Nanobody replacements against a helicase associated domain

A tryptophan, one residue from the end of the chain, marks the edge of the binding site on this helicase associated domain-containing protein from Streptomycetaceae. The rest of the site consists of helical surfaces and the loops that follow them. Every structure and binding effect described here is predicted by computer, and none has been measured.

Target sequence: MERARRRERARSSQWTTTWASNLAAARQYAERGGHLDVPRSHVETIDGTAHTLGIFIANQRARRAGLAPERVAELTALGMRWG

Starting nanobody: QVQLVETGGGLVQAGGSLRLSCAASGNTGSIIAMGWYRQAPGKQRELVAAINNLGEAGYADSVQGRFTISRDNAKNAVYLQMNSLTPEDTAVYFCNARVLVLRPGSDKNNYWGQGTQVTVSS

Computed backbone of the complex, before any changes:
């Protein structure tokens, strides 16, 4: 039955959060307004996939000291304000 | 529209230093972040360093501790001080500016310079 495959893809699509896909969502947001001052409740949709971008950005800002230097650079290039 | 002009590239011996400059002109009030990228022959362009309007900076792991990005708000310029250079730093270095846009999806949201060659001899 195809329901299991649709459910697997929907689950995978809904829960597939990697650095690359979250960064793509951040990039899409920044390209509209030029910043990453994202409201915590904001959800960004990219190619039909929802990303809880507000939570993602808040978490990165809160854990800046633990981020790999390249990740800090990537978000800074998109206009992230850290402090 | 923003125009970016890089200067400061050249030939330098391994262990040496070089300072790149990038001057922005045009609608510079829309710039919210600037950065340096580099591209070596046969490789993809990679982010080297970025700095935002508040002066907060980030660096690629390969250059952390050796390179420093800085910004002169009055001159709308960004600089890259490159120390302890190695042949692996040889590349064309590009300046980038990310801008606020009036019409998302229609307006250009970032701009690139022409690039400046950096060659580090062993």
């Amino acid at each position: 039955m195809e329901r299991a495959r649709r459910r697997e893809r929907a689950r995978s699509s809904q829960w597939t959060t990697t650095w690359a896909s979250n960064l793509a969502a951040a990039r899409q947001y920044a390209e509209r307004g030029g910043h990453l001052d994202v409201p915590r409740s904001h959800v960004e949709t990219i190619d039909g996939t929802a990303h809880t971008l507000g939570i993602f950005i808040a978490n990165q800002r809160a854990r800046r000291a633990g981020l790999a230097p390249e990740r800090v650079a990537e978000l800074t290039a998109l206009g992230m304000r850290w402090g | 529209q923003v125009q970016l002009v890089e200067t400061g590239g050249g030939l330098v011996q391994a262990g040496g230093s070089l300072r790149l400059s990038c001057a922005a002109s045009g609608n510079t009030g829309s710039i919210i972040a600037m950065g340096w990228y580099r591209q070596a022959p046969g490789k993809q362009r990679e982010l080297v360093a970025a700095i935002n309007n508040l002066g907060e900076a980030g660096y690629a792991d390969s250059v952390q501790g050796r390179f420093t990005i800085s910004r002169d708000n009055a001159k709308n310029a960004v600089y890259l001080q490159m120390n302890s250079l190695t042949p692996e730093d040889t590349a064309v270095y590009f300046c980038n500016a990310r801008v606020l846009v009036l019409r998302p999806g229609s307006d250009k949201n970032n701009y690139w310079g022409q690039g400046t060659q950096v060659t580090v001899s062993s």

Residues are numbered sequentially along each chain, not by an antibody scheme. Each mutant carries replacements in the nanobody and is compared with the template, the best design up to that point.

Mutant 1. R98I replaces a CDR3 arginine that hydrogen-bonds to the backbone of target Ala77 and packs against Leu78. Predicted binding is reduced. Ile98 only grazes those residues, and new contacts elsewhere do not compensate. Isoleucine probably lacks both the reach and the hydrogen-bond donor needed at this helix end.

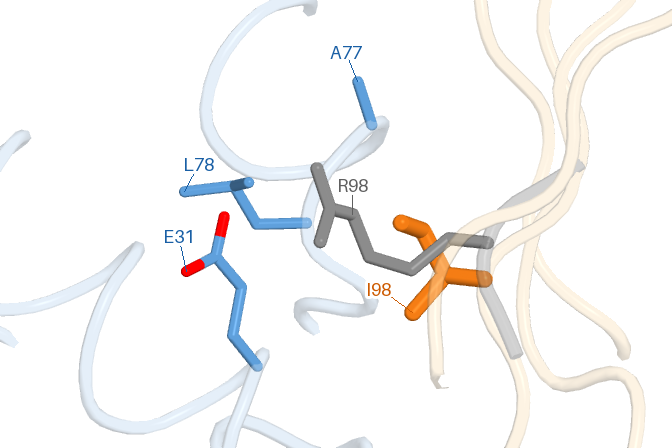
R98I near target Glu31, Ala77 and Leu78, with the old side chain gray, the new one orange and target residues blue. Only one of the repeated predictions is pictured each time, with dashes for its possible hydrogen bonds; some don't hold up in repeat predictions, and the text doesn't count them.

Mutant 2. N52P changes a CDR2 asparagine that hydrogen-bonds to the backbone of target Met80. Predicted binding is greatly reduced, and no reliable complex emerges. Proline's ring restricts the backbone and removes its amide hydrogen, which may distort CDR2.

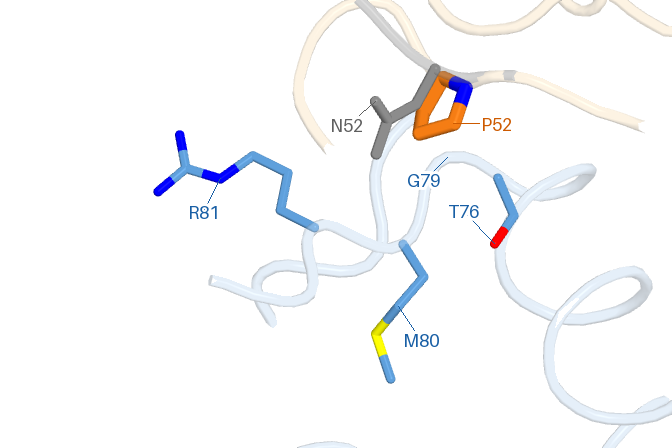
N52P overlaid on the template's pose, near target Gly79, Met80 and Arg81.

Mutant 3. A33L and R98K come together. Ala33 in CDR1 lightly touches target Thr76, Ala77 and Gly79, while Arg98 holds Ala77 and Leu78. The pair sharply reduces predicted binding and leaves the binding position uncertain. Leucine may crowd the interface, or lysine may imitate arginine poorly, but their effects cannot be separated.

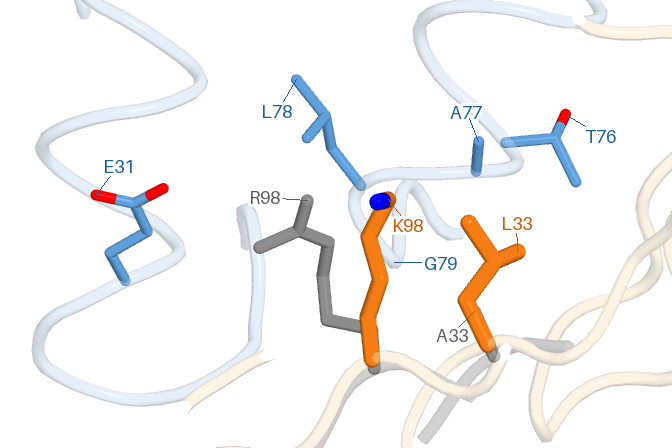
A33L and R98K overlaid on the template's pose, near target Thr76, Ala77, Leu78 and Gly79.

Mutant 4. L100R replaces a CDR3 leucine that just brushes target Gly33, Gly34 and His35. Predicted binding is improved, and this mutant becomes the template. Arg100 packs against and hydrogen-bonds to target His35 and forms a salt bridge with Asp37, while the binder's Val101 gains a backbone hydrogen bond with target Gly33. A long, positive side chain seems to suit this polar loop, despite the like charge of target Arg81 nearby.

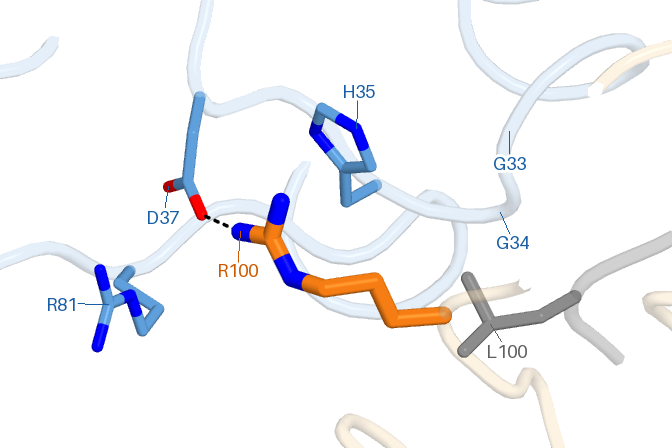
L100R beside target His35, Asp37 and Arg81.

Mutant 5. G105M adds a side chain to a CDR3 glycine whose backbone hydrogen-bonds to that of target Arg32. Predicted binding is essentially unchanged, so the template stays. Met105 makes only slight contact with Arg32, and a salt bridge that the template has between Arg98 and target Glu31 disappears. Neither lost interaction appears essential.

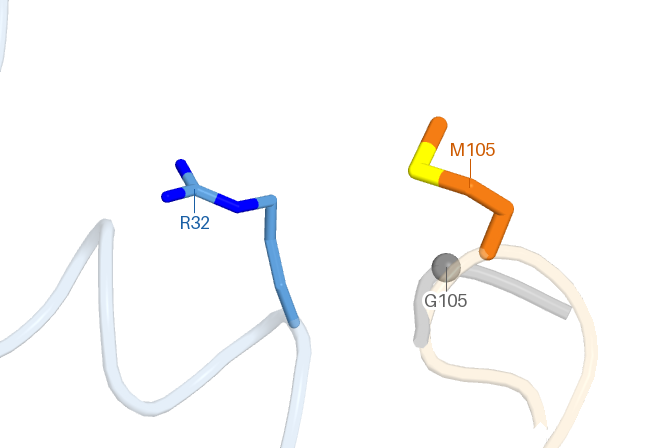
G105M beside target Arg32.

Mutant 6. G58N alters a CDR2 glycine in faint contact with target Val72 and Ala73. A large reduction in predicted binding follows. No dependable complex is modelled, so there are no contacts to explain it.

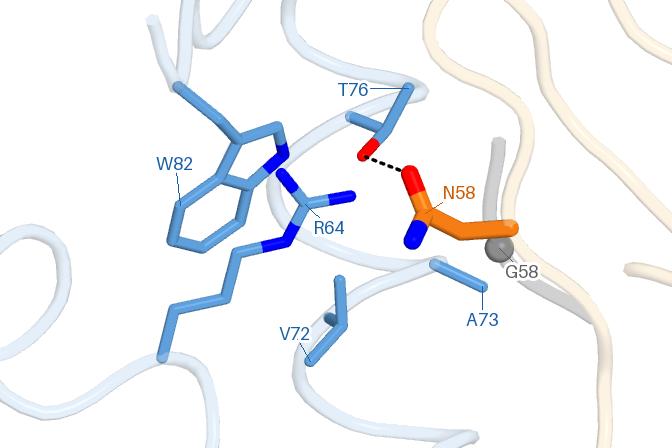
G58N near target Arg64, Val72, Ala73 and Thr76.

Mutant 7. A50G is paired with V99I. Ala50 in CDR2 packs against target Thr76 and Ala77, and Val99 in CDR3 skims target Gly33 and Gly34. Together they reduce predicted binding. Ile99 remains as peripheral as valine, whereas Gly50 all but loses touch with the helix. The missing methyl group is a plausible cause, though this pair cannot establish it.

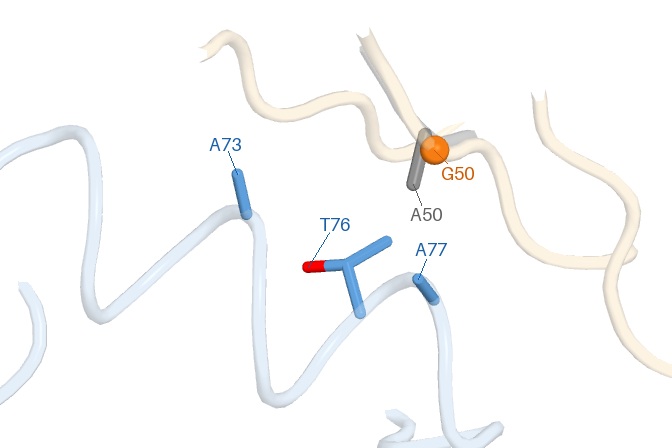
A50G facing target Ala73, Thr76 and Ala77.

Mutant 8. R100L and N109Y both fall in CDR3. Arg100 engages target His35 and Asp37, while Asn109 hydrogen-bonds to the backbone of target Glu31 and packs against Glu31 and Gly34. Predicted binding is strongly reduced. Leu100 and Tyr109 keep some packing but lose the polar bonds, and the binder's Pro104 leaves target Arg32 and Gly33. Undoing L100R probably explains part of the drop, and tyrosine's bulk may add to it.

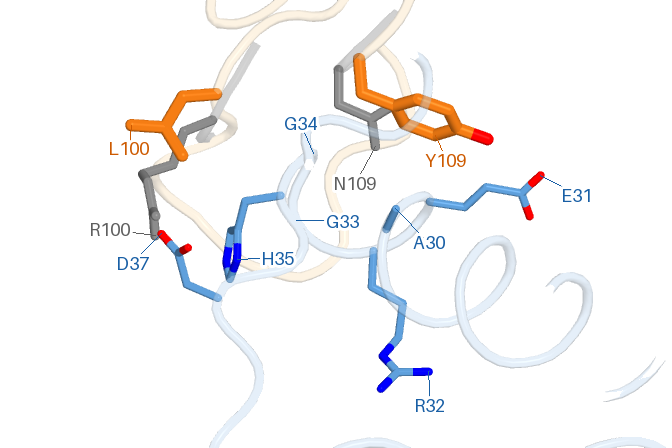
R100L and N109Y along target Glu31, Gly34, His35 and Asp37.

Mutant 9. N52H puts histidine in place of the asparagine bonded to the backbone of target Met80. Predicted binding is about the same, and the template is kept. His52 packs against target Arg81 instead, and the binder's Glu56 loses its hydrogen bonds to target Trp82 and Gly83. The Met80 bond thus looks replaceable, suggesting that proline's problem lay in its backbone geometry.

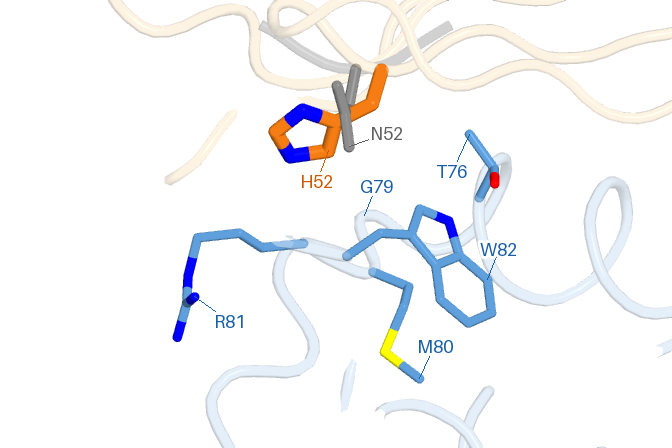
N52H near target Met80, Arg81 and Trp82.

Mutant 10. A50G, this time alone, removes the methyl group resting on target Thr76 and Ala77. Predicted binding is reduced. Gly50 hardly reaches either residue, and the binder's Arg98 loses contacts with target Glu31 and Gly34. This replacement could account for the result of mutant 7, probably by leaving a gap against the helix.

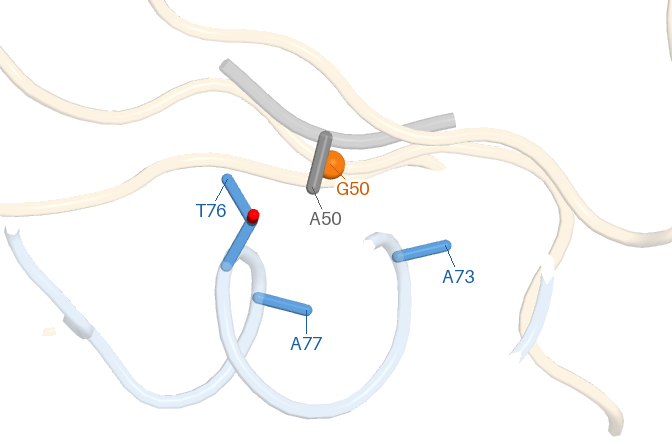
A50G opposite target Ala73, Thr76 and Ala77.

Mutant 11. A50L and I51K change neighbours in CDR2. Ala50 packs against target Thr76 and Ala77, while Ile51 scarcely meets Thr76. Predicted binding is severely reduced, with no trustworthy placement of the nanobody. Leucine may be too large, or lysine may disturb a position that usually faces the nanobody's core.

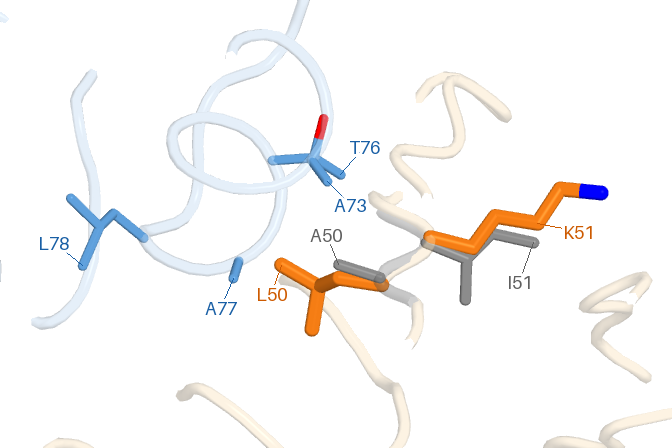
A50L and I51K overlaid on the template's pose, near target Ala73, Thr76, Ala77 and Leu78.

Mutant 12. A50L alone enlarges the side chain facing target Thr76 and Ala77. Again predicted binding is greatly reduced and the complex is uncertain, so I51K is not needed to explain mutant 11. With glycine also disfavored, the space here appears to be alanine-sized.

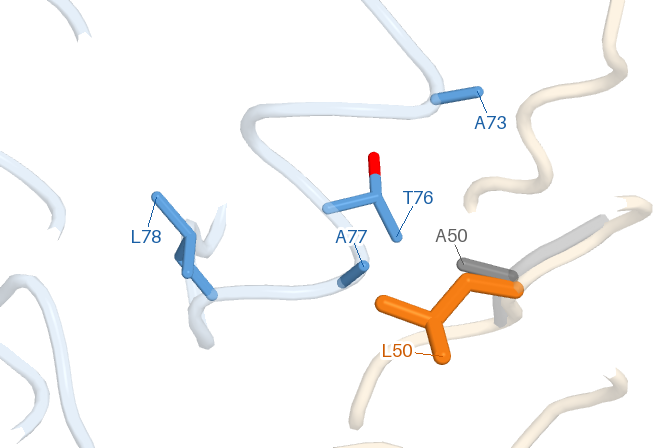
A50L overlaid on the template's pose, facing target Ala73, Thr76 and Ala77.

Mutant 13. I32S replaces a CDR1 isoleucine that packs against target His35 and Gly79. Predicted binding is greatly improved, making this the new template. Ser32 hydrogen-bonds to the backbone of target Gly34, and the binder's Ala33 now packs against target Ala77. Glycine-rich loops expose their backbone, so a small hydroxyl side chain can probably satisfy it while letting CDR1 settle closer. The gain comes despite loss of the salt bridge between Arg98 and target Glu31.

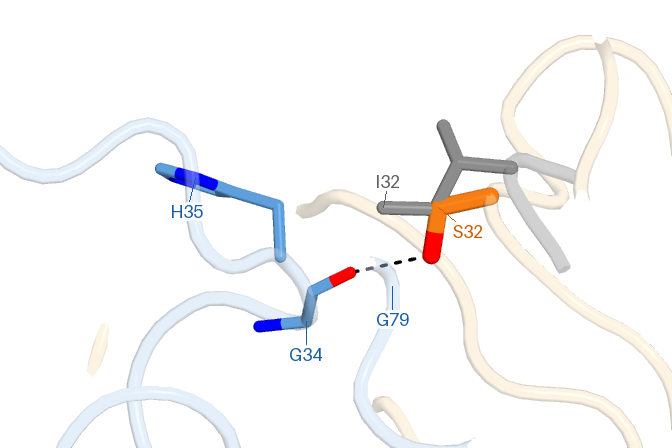
I32S near target Gly34, His35 and Gly79.

Mutant 14. Y59I is combined with R98E. Tyr59 in CDR2 lightly touches target Pro69, Glu70 and Ala73, and Arg98 contacts target Gly34, Leu78 and the Ala77 backbone. The result is a large reduction in predicted binding. The nanobody docks differently, with Glu98 forming a salt bridge to target Arg40 and the Ile59 backbone bonding to target Thr52. Charge reversal is the likelier cause, since the original site places position 98 near backbone oxygens and an acidic residue, but it is not tested alone.

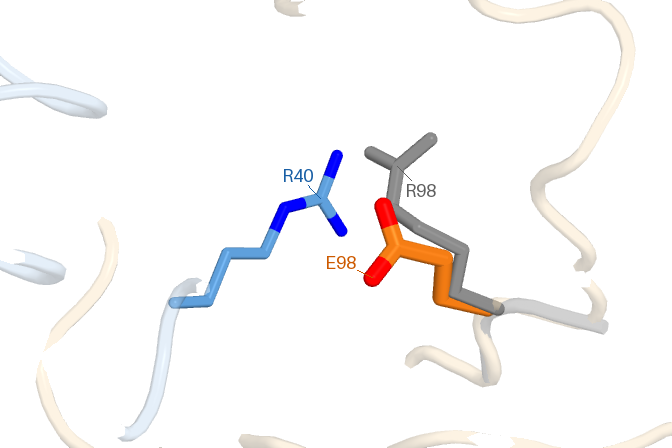
R98E beside target Arg40, with the template overlaid on the mutant's pose.

Mutant 15. Y59L replaces only the tyrosine that grazes target Pro69, Glu70 and Ala73. This leaves predicted binding practically unchanged, and it is not carried forward. Leu59 touches those residues just as lightly, although the binder's Asp61 gains hydrogen bonds with target Glu70. The aromatic ring seems dispensable, which adds to the suspicion of R98E in mutant 14.

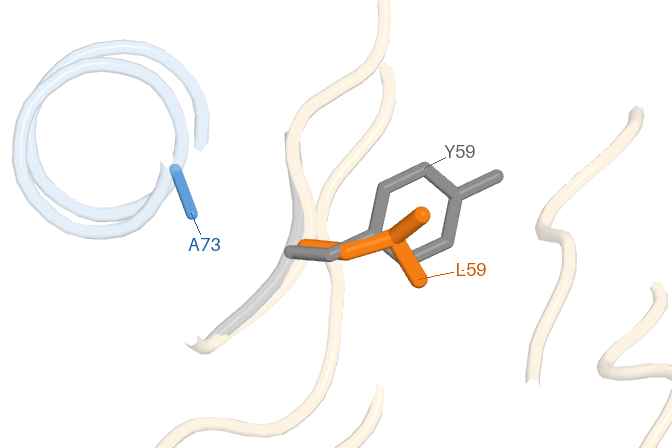
Y59L near target Ala73.

Mutant 16. N53D and N109T act in separate loops. Asn53 in CDR2 is marginally in contact with target Arg81, while Asn109 bonds to the backbone of target Glu31 and Arg32 and packs against Gly34. Predicted binding is improved, and both replacements enter the template. Asp53 forms a salt bridge with target Arg81. Thr109 keeps the Glu31 backbone bond and packs against Glu31, Gly33 and Gly34, and the binder's Arg98 regains its salt bridge. Charge pairing and a snugger fit may both contribute, but neither replacement can be credited alone.

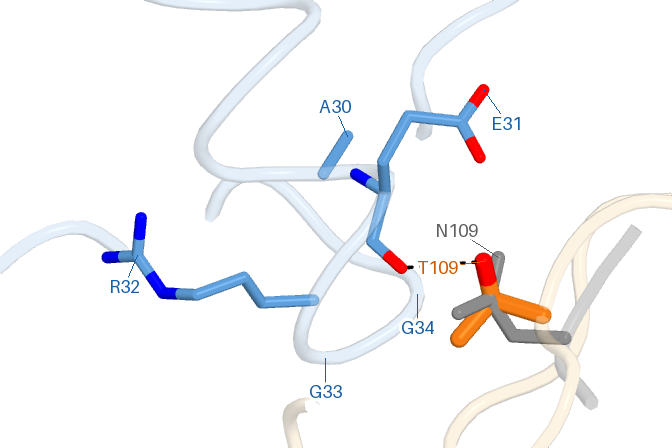
N109T against target Glu31, Arg32, Gly33 and Gly34.

Mutant 17. L54I swaps a CDR2 leucine lying against target Arg81 for its isomer. Predicted binding is effectively unchanged, and the template stands. Ile54 packs against the same arginine, whose long aliphatic stem apparently accepts either shape.

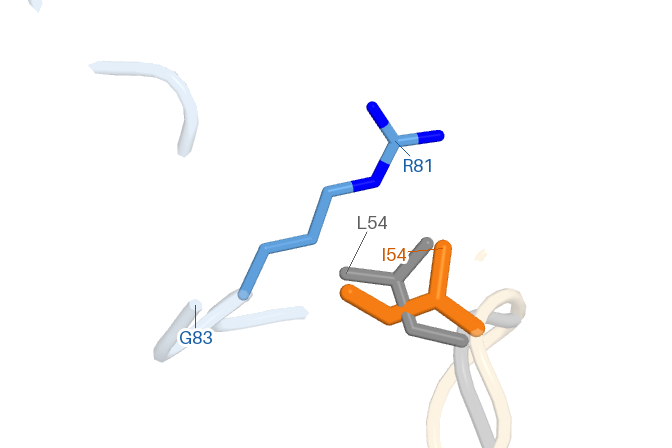
L54I near target Arg81 and Gly83.

Mutant 18. E56V and G58D both lie in CDR2. Glu56 packs against target Trp82 and hydrogen-bonds to the backbone of Trp82 and Gly83, while Gly58 skims target Val72 and Ala73. Predicted binding is reduced, and neither replacement is kept. Asp58 forms a salt bridge with target Arg64, hydrogen-bonds to Thr76 and packs along the helix. However, Val56 makes only glancing contacts, and the binder's Arg98 loses its bond to target Ala77. The losses may outweigh the gains, or a side chain at 58 may itself strain the fit, as mutant 6 would also allow.

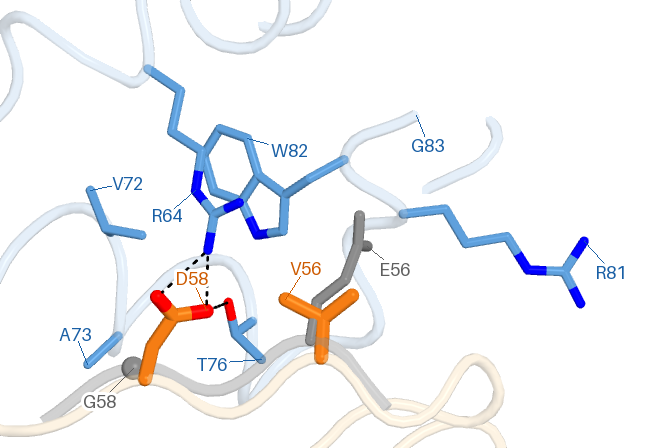
E56V and G58D among target Arg64, Thr76, Trp82 and Gly83.

The best design overall is mutant 16, which carries I32S, N53D, L100R and N109T. Its predicted binding is greatly improved over the starting nanobody, and its interface is modelled with confidence.

Final sequence: QVQLVETGGGLVQAGGSLRLSCAASGNTGSISAMGWYRQAPGKQRELVAAINDLGEAGYADSVQGRFTISRDNAKNAVYLQMNSLTPEDTAVYFCNARVRVLRPGSDKTNYWGQGTQVTVSS

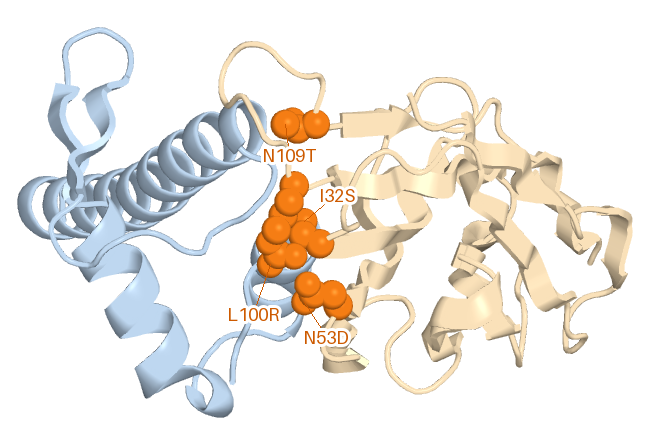
The final complex, with the target pale blue, the nanobody pale orange and the side chains that differ from the start shown as orange spheres.

Along the target's Glu31 to Asp37 stretch, the predictions favor polar partners: a small serine at binder position 32 for the Gly34 backbone, and arginine at 100 for His35 and Asp37. Against the helix bearing target Thr76 to Leu78, they favor alanine at 50 and arginine at 98, supported by packing from Ala33 and framework Leu47. Near the target's C-terminus, the favored design retains Glu56 beside Trp82 and a branched hydrophobic residue at 54 against Arg81. Aspartate at 53 and compact threonine at 109 are favored as a pair.

The predictions argue against shrinking or enlarging Ala50, placing proline at 52, replacing Arg98, or giving Gly58 a side chain, although some of this evidence comes from paired replacements. Positions 59 and 105 tolerate the single replacements tried, without predicted benefit.